# A nanobody against an ArsR/SmtB family transcription factor

The target is an ArsR/SmtB family transcription factor from Xanthovirga aplysinae, or possibly one domain of it.

Target sequence: MDRLEFQAEFCKCLSDQTRIRMFELLLKNKRMQVSAFQEELQIPQSKTSRHLIYMKNIRVMKAEQDGNAVFYFLNPEYLQLAKDIFRAFKKFEQKQLAK

Starting nanobody (VHH) sequence: DVQLVESGGGLVQAGGSLRLSCAASGFTFSSYNMYWGRQAPGKGREWVSGISSLFDATAYASSVKGRFTISRDNAKNTLYLQMNNLKPEDTALYYCVKPKGRFAGRGDLTDDLAYWGQGTQVTVSS

Modelled complex:
Amino acid sequence: MDRLEFQAEFCKCLSDQTRIRMFELLLKNKRMQVSAFQEELQIPQSKTSRHLIYMKNIRVMKAEQDGNAVFYFLNPEYLQLAKDIFRAFKKFEQKQLAK
Amino acid sequence: DVQLVESGGGLVQAGGSLRLSCAASGFTFSSYNMYWGRQAPGKGREWVSGISSLFDATAYASSVKGRFTISRDNAKNTLYLQMNNLKPEDTALYYCVKPKGRFAGRGDLTDDLAYWGQGTQVTVSS
């Protein structure tokens, strides 16, 4: 996947409200199990798993096994990009709060 | 029924600190922007601080910026205000405020567009 193609896929990943919330949670918690996403987002396991599988398949997220548990985390190659984009989102929200 | 119950107010000397809490119920707390407002004796209500449901974004009135920190715990449905370096002019009744609209800003915190709690009194002595 070339750089422009990846940039397009990354933006497409962020075009979903649930996936935006998943990114936010992983920026806070570093790694999470599926059940933690379900609890935090109040969504069914099947919907949670579909989003996580999609994000893993385009390499935005990775999974690791720790004992019998599977944890998802942001791919370190793109962690700074995600931080920069969400920082911009946060600055926009700060302005909206004061309006 | 929306319920907002503030606590943690009290009497404190200038330069001191207090931590306010607001227990929220009757709505999906994590989905809403939340605010602190205050009313000093003989004055109108003043917006103090806000925290977004998105990205932990926060905003502060210029009079409290750098001294106050708003935070939230969505698992406990609780809003917080850490108040440091308190001044006599911070003396007020402090309100937890929940807007009716999920993404409503400071300008949408009037009585017809927001729920205000009963308040907790903060008194700062010199």

The site is mostly helical. It takes in target Ile20, Glu24 and Lys28, the region around Glu40, and the stretch from Phe86 to the terminal Lys99. The nanobody's CDR2 lies across the helices, while its CDR3 meets the end of the target chain. All structures and binding changes here are computed predictions, not observations.

Numbering is sequential along each chain, rather than by an antibody scheme. Every mutation is in the binder, and each variant is built on the best design so far.

## CDR2 and the end of the target chain

Think of F55E+T58W as a large downgrade to predicted binding. In CDR2, Phe55 nestles among target Ile20, Phe86, Phe89 and Lys90, and Thr58 has a backbone hydrogen bond with target Gln94. The variant has no reliable pose. A carboxylate probably suits this largely hydrophobic patch poorly, especially near target Glu24, though the bulky tryptophan may share the blame.

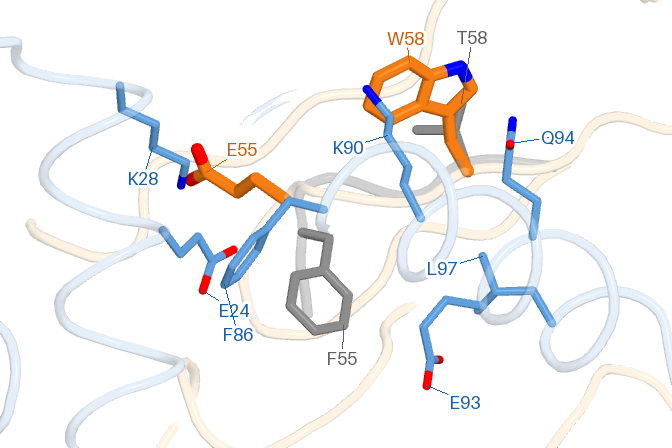
F55E+T58W laid onto the earlier pose near target Glu24, Phe86 and Gln94, with old side chains gray, new ones orange and target residues blue. Only one of the repeated predictions is pictured each time, with dashes for its possible hydrogen bonds; the description keeps to bonds found in a majority of the models.

When A59M+R106L is introduced, modelled binding is greatly weakened. CDR2 Ala59 rests against target Leu97, while CDR3 Arg106 pairs backbone to backbone with that leucine and leans on target Ala98. The variant cannot be placed with confidence. Methionine may need more room than alanine leaves, and leucine gives up arginine's reach and charge.

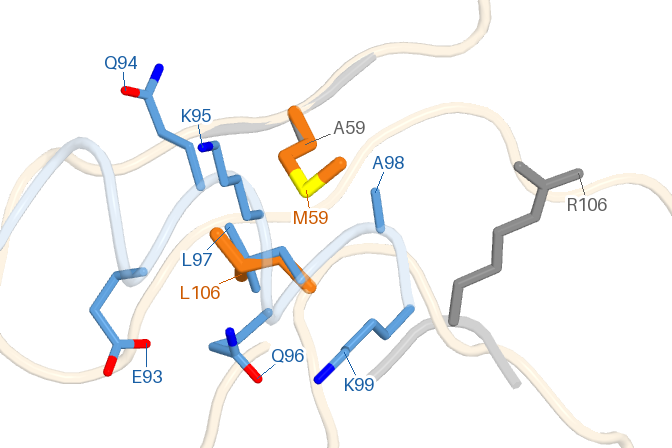
A59M+R106L laid onto the earlier pose, beside target Glu93 through Lys99.

By the model's reckoning, D56N+G105E binds more weakly than the starting design. CDR2 Asp56 forms a salt bridge with target Lys28, despite lying near the like charge of Glu24. Neutral Asn56 loses both interactions and only grazes target Lys90. In CDR3, Glu105 turns glycine's faint contact into packing and a salt bridge with target Lys99. That bridge, at a probably mobile chain end, seems not to repay the losses.

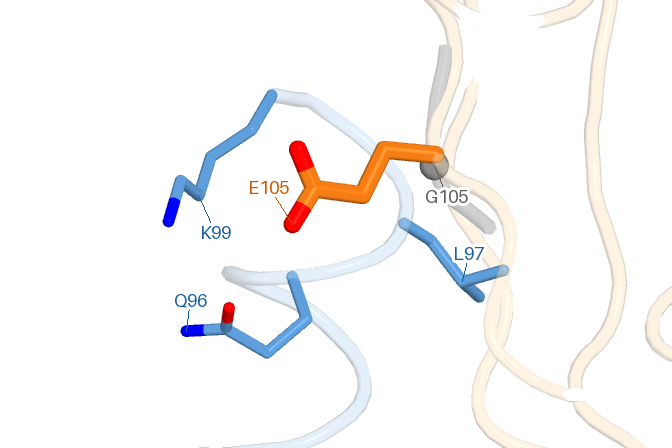
G105E beside target Gln96, Leu97 and Lys99.

## CDR1 and the CDR2 loop

S30K+Y35H, both in CDR1, counts as an upgrade to predicted binding and is carried forward. Ser30 has no lasting contact, whereas Lys30 just reaches target Glu40 and Gln42. His35 only brushes target Leu97, which Tyr35 lay against, and binder Thr58 loses its backbone bond to target Gln94. A positive charge near an acidic residue may help, but these contacts do not really explain the gain.

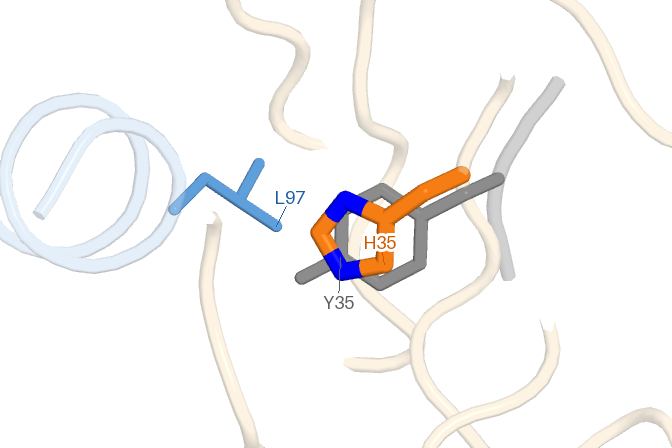
Y35H beside target Leu97.

With S52L+A57I in CDR2, computed binding falls sharply. Ser52 hydrogen bonds to target Glu93 and fits against both it and Leu97, while Ala57 sits against target Glu93 and Gln94. No dependable pose emerges. Leucine cannot replace the hydroxyl's bond, and both larger side chains plausibly crowd the helix.

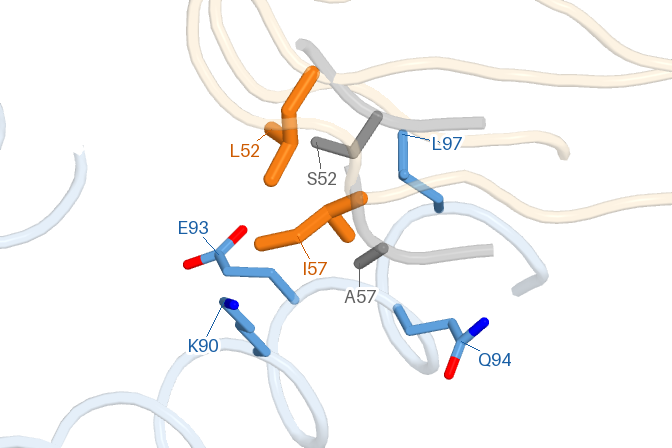
S52L+A57I beside target Lys90, Glu93, Gln94 and Leu97.

The model rates F55A+R106L far below the best design so far and finds no convincing pose. Alanine removes the ring lying among target Ile20, Glu24, Phe86, Phe89 and Lys90, which probably leaves much of that patch uncovered. Arg106 is again replaced at its contact with target Leu97 and Ala98, so the cost cannot be divided between the two.

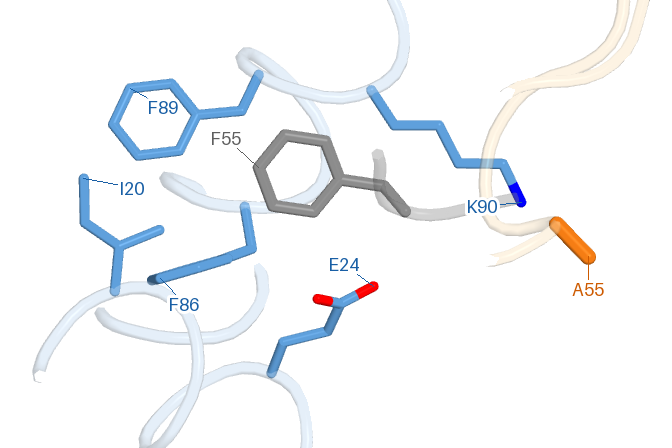
F55A laid onto the earlier pose, among target Ile20, Glu24, Phe86, Phe89 and Lys90.

Think of N33A+F55Y as an upgrade to modelled binding; it becomes the best design so far. In CDR1, Ala33 keeps only a trace of Asn33's contact with target Leu97. Tyr55 preserves phenylalanine's packing and its backbone hydrogen bond to target Glu24. Removing a polar amide from beside a leucine could be favorable, but no new contact accounts for the improvement.

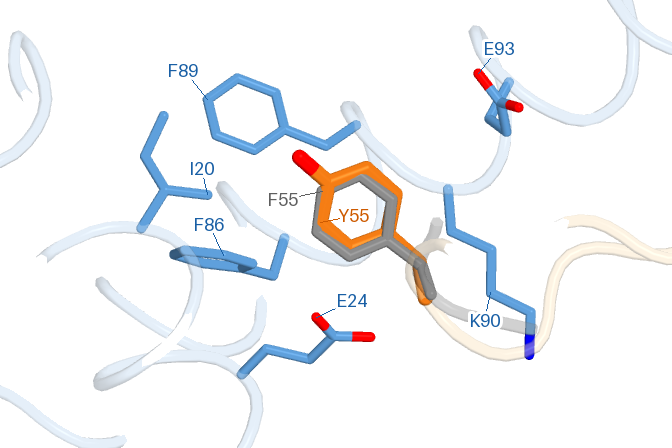
F55Y among target Ile20, Glu24, Phe86, Phe89, Lys90 and Glu93.

## Around target Gln94, Leu97 and Lys99

When H35Y+G107S is introduced, predicted binding is weakened. Tyr35 regains its packing against target Leu97. In CDR3, Ser107 keeps glycine's backbone pairing with target Lys99 and adds a hydrogen bond to that residue's backbone. More contact thus brings no benefit. The loop may need glycine's flexibility, or histidine may suit position 35 better.

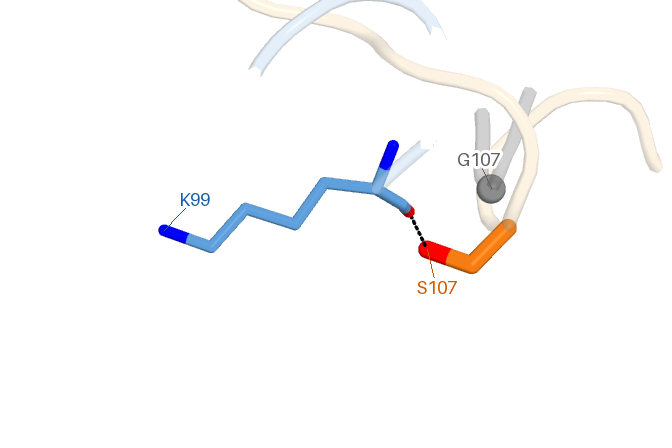
G107S beside target Lys99.

By the model's reckoning, T58V+F103L binds about as well as the best design so far and is not carried forward. Valine skims target Gln94 and Leu97 just as threonine does, and in CDR3 leucine stays as marginal to target Glu93 as phenylalanine. Neither the hydroxyl nor the ring appears to contribute much.

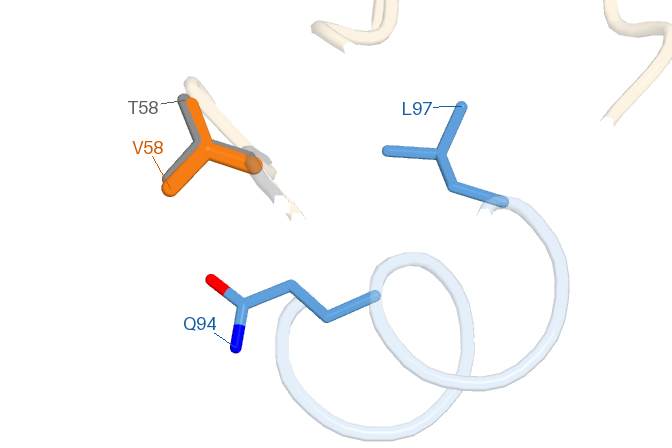
T58V beside target Gln94 and Leu97.

S53G+T58A amounts to a large downgrade in computed binding. Gly53 loses serine's slight contact with target Glu24, while Ala58 gains a backbone bond to target Gln94. Elsewhere, binder Tyr55 gains a hydrogen bond to target Glu24, Ala57 meets target Lys90, and Arg106 meets target Lys99. However, binder Ser52 stops packing against target Glu93 and Leu97, and Leu54 leaves Glu93. CDR2 seems to shift, at the cost of its close fit to the helix.

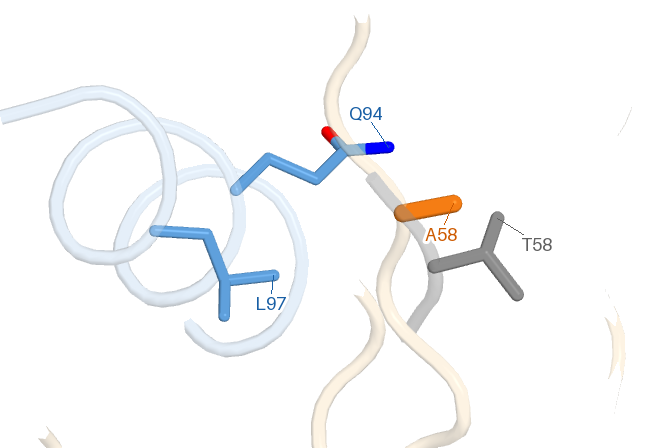
T58A beside target Gln94 and Leu97.

## The hydrophobic patch and the C-terminal helix

Once Y55N+R106K is introduced, modelled binding drops steeply and the pose becomes uncertain. Asparagine is small and polar, an unlikely substitute for a ring against target Ile20, Phe86 and Phe89. Lysine retains the charge of Arg106 beside target Leu97 and Ala98, so keeping that charge is not enough to rescue this pair.

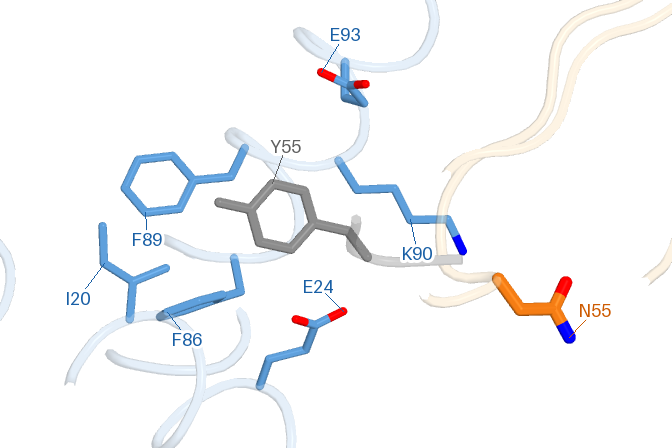
Y55N laid onto the earlier pose, among target Ile20, Glu24, Phe86, Phe89, Lys90 and Glu93.

The model makes A57N+A59F a much weaker binder than the best design so far, with no trustworthy pose. Ala57 faces target Glu93 and Gln94, and Ala59 now touches both Leu97 and Ala98. Polar and hydrophobic replacements at position 57 have now each accompanied a large predicted loss, suggesting that space is the limitation.

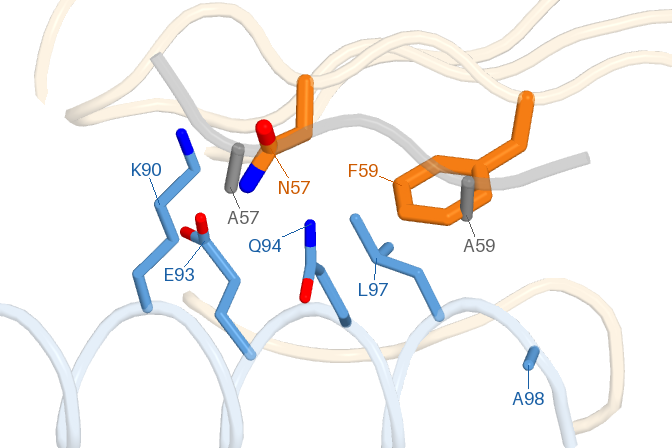
A57N+A59F beside target Lys90, Glu93, Gln94, Leu97 and Ala98.

Think of S53P+G107L as a severe downgrade to predicted binding. Ser53 only skirts target Glu24, but proline would constrain the CDR2 backbone. Leucine adds bulk where Gly107 pairs with the backbone of target Lys99. Either could distort its loop, and the model cannot settle on a pose.

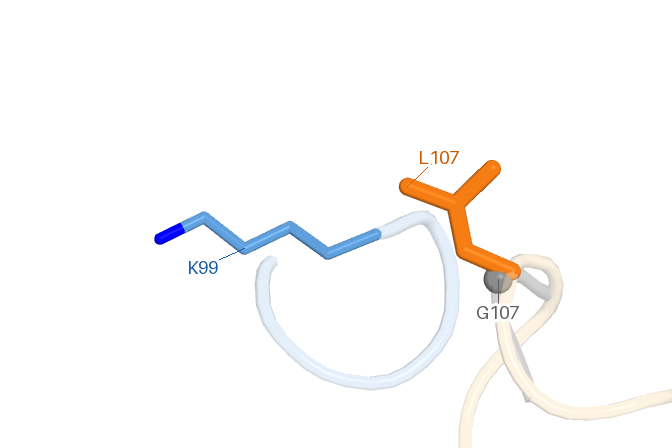
G107L laid onto the earlier pose beside target Lys99.

When S52T+F103I is introduced, computed binding is greatly weakened. Thr52 still touches target Leu97 but loses serine's hydrogen bond and packing with Glu93. Ile103 remains peripheral to that glutamate, and binder Arg106 gains contact with target Lys99. Since position 103 accepted leucine earlier, Thr52 is the likelier cause: its extra methyl may keep the hydroxyl from its partner.

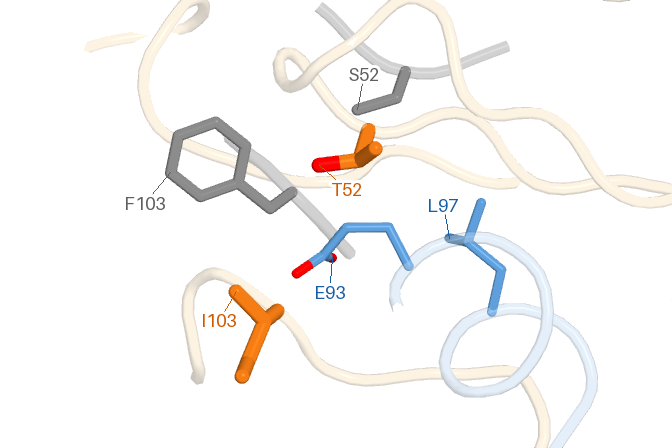
S52T+F103I beside target Glu93 and Leu97.

By the model's reckoning, K30N+A59V binds less well than the best design so far. Lys30 by now hydrogen bonds to the backbone of target Glu40, and the shorter asparagine makes no sustained contact. Val59 keeps alanine's partners, target Leu97 and Ala98, but framework Trp47 loses Ala98 and binder Ser52 loses its bond to target Glu93. Valine may be wedging the helix away.

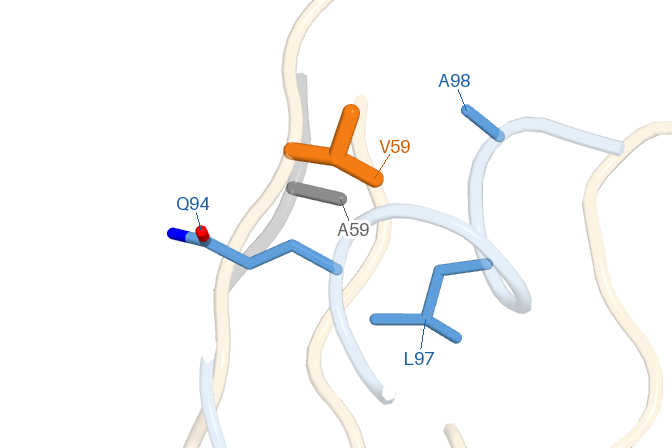
A59V beside target Gln94, Leu97 and Ala98.

## The CDR2 tip and the CDR3 backbone

Y55H+G107A registers as a large downgrade to modelled binding. His55 has no stable contact with the target, giving up tyrosine's packing and its backbone bond to target Glu24. Ala107 retains the backbone pairing with target Lys99. The visible damage is therefore at position 55, where a smaller, more polar ring seems inadequate.

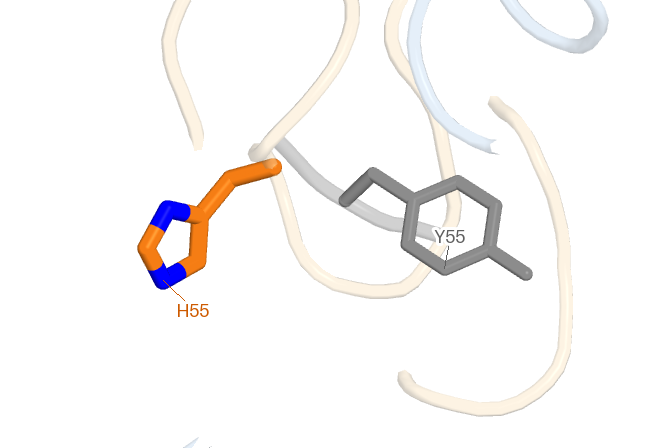
Y55H with the old binder laid onto the new pose, where no target residue is close enough to be drawn.

With D56G+A104G, predicted binding is much weakened. Gly56 loses the salt bridge to target Lys28 and merely brushes Lys90. In CDR3, Gly104 loses alanine's faint contact with target Leu97, while binder Thr58 recovers its backbone bond to target Gln94. Both replacements of Asp56 accompany a loss, which points to the bridge, although the added glycines could also loosen the loops.

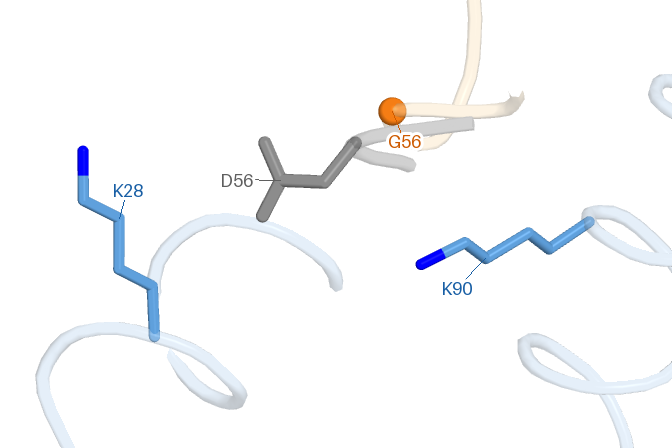
D56G beside target Lys28 and Lys90.

The model judges Y55F+T58V about as good a binder as the best design so far, which stays in place. Phe55 no longer lies against target Glu24 but keeps the backbone bond to it, along with the packing against Ile20, Phe86, Phe89 and Lys90. Val58 again just skims target Gln94 and Leu97. Tyrosine's hydroxyl appears dispensable, hinting that the earlier gain owed something to N33A.

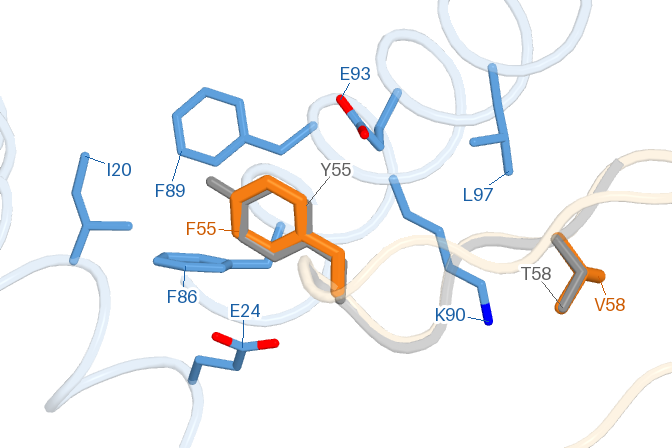
Y55F+T58V beside target Ile20, Glu24, Phe86, Phe89, Lys90, Glu93 and Leu97.

Think of R106D+G107E as a major downgrade to computed binding, with no credible pose. Arg106 and Gly107 pair with the backbones of target Leu97 and Lys99. Although acids might seem to suit a nearby lysine, they could disturb this pairing or be repelled by the target's terminal carboxylate.

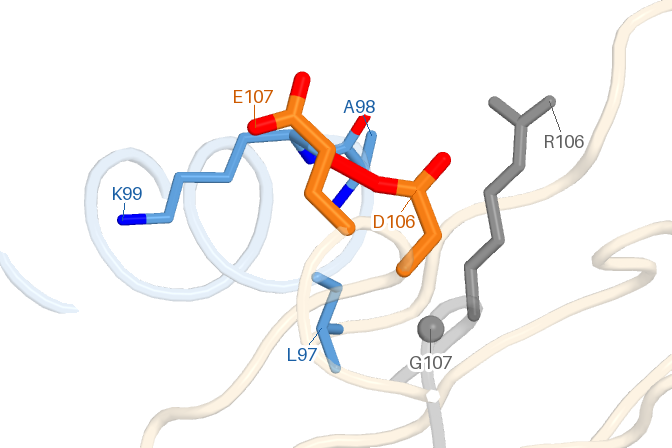
R106D+G107E laid onto the earlier pose beside target Leu97, Ala98 and Lys99.

## The resulting complex

The best design overall carries S30K+N33A+Y35H+F55Y. It is predicted to bind far better than the starting nanobody, and its interface is modelled with confidence.

Final sequence: DVQLVESGGGLVQAGGSLRLSCAASGFTFKSYAMHWGRQAPGKGREWVSGISSLYDATAYASSVKGRFTISRDNAKNTLYLQMNNLKPEDTALYYCVKPKGRFAGRGDLTDDLAYWGQGTQVTVSS

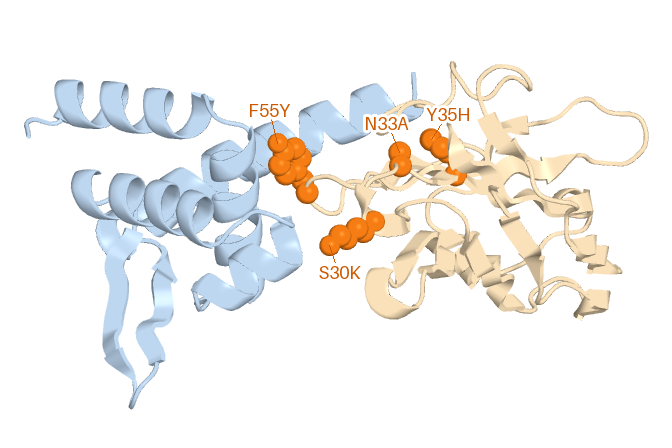
The whole final complex, with the target pale blue, the binder pale orange and the side chains that differ from the start as orange spheres.

## What this target wants from a binder

Because mutations came in pairs, each positional preference is an inference. The predictions favor tyrosine or phenylalanine at binder position 55, covering target Ile20, Phe86, Phe89 and Lys90, with an aspartate at 56 to meet target Lys28. Along the C-terminal helix they favor small side chains: serine at 52 to hydrogen bond with target Glu93, and alanine at 57 and 59. Binder Leu54 and Trp47 add packing against target Glu93 and Ala98, respectively.

At the target's chain end, the predictions favor Arg106 and Gly107 pairing backbone to backbone with target Leu97 and Lys99. In CDR1, they favor a lysine at 30 that reaches target Glu40, together with the smaller Ala33 and His35 near target Leu97. Positions 58 and 103 appear to accept valine and leucine.

The predictions argue against a small or strongly polar residue at 55, added bulk at 52, 57, 59 or 107, loss of the acid at 56, and glycine or proline at 53. They also give little reason to chase extra contacts with target Lys99, since every variant that gained one is predicted to bind more weakly.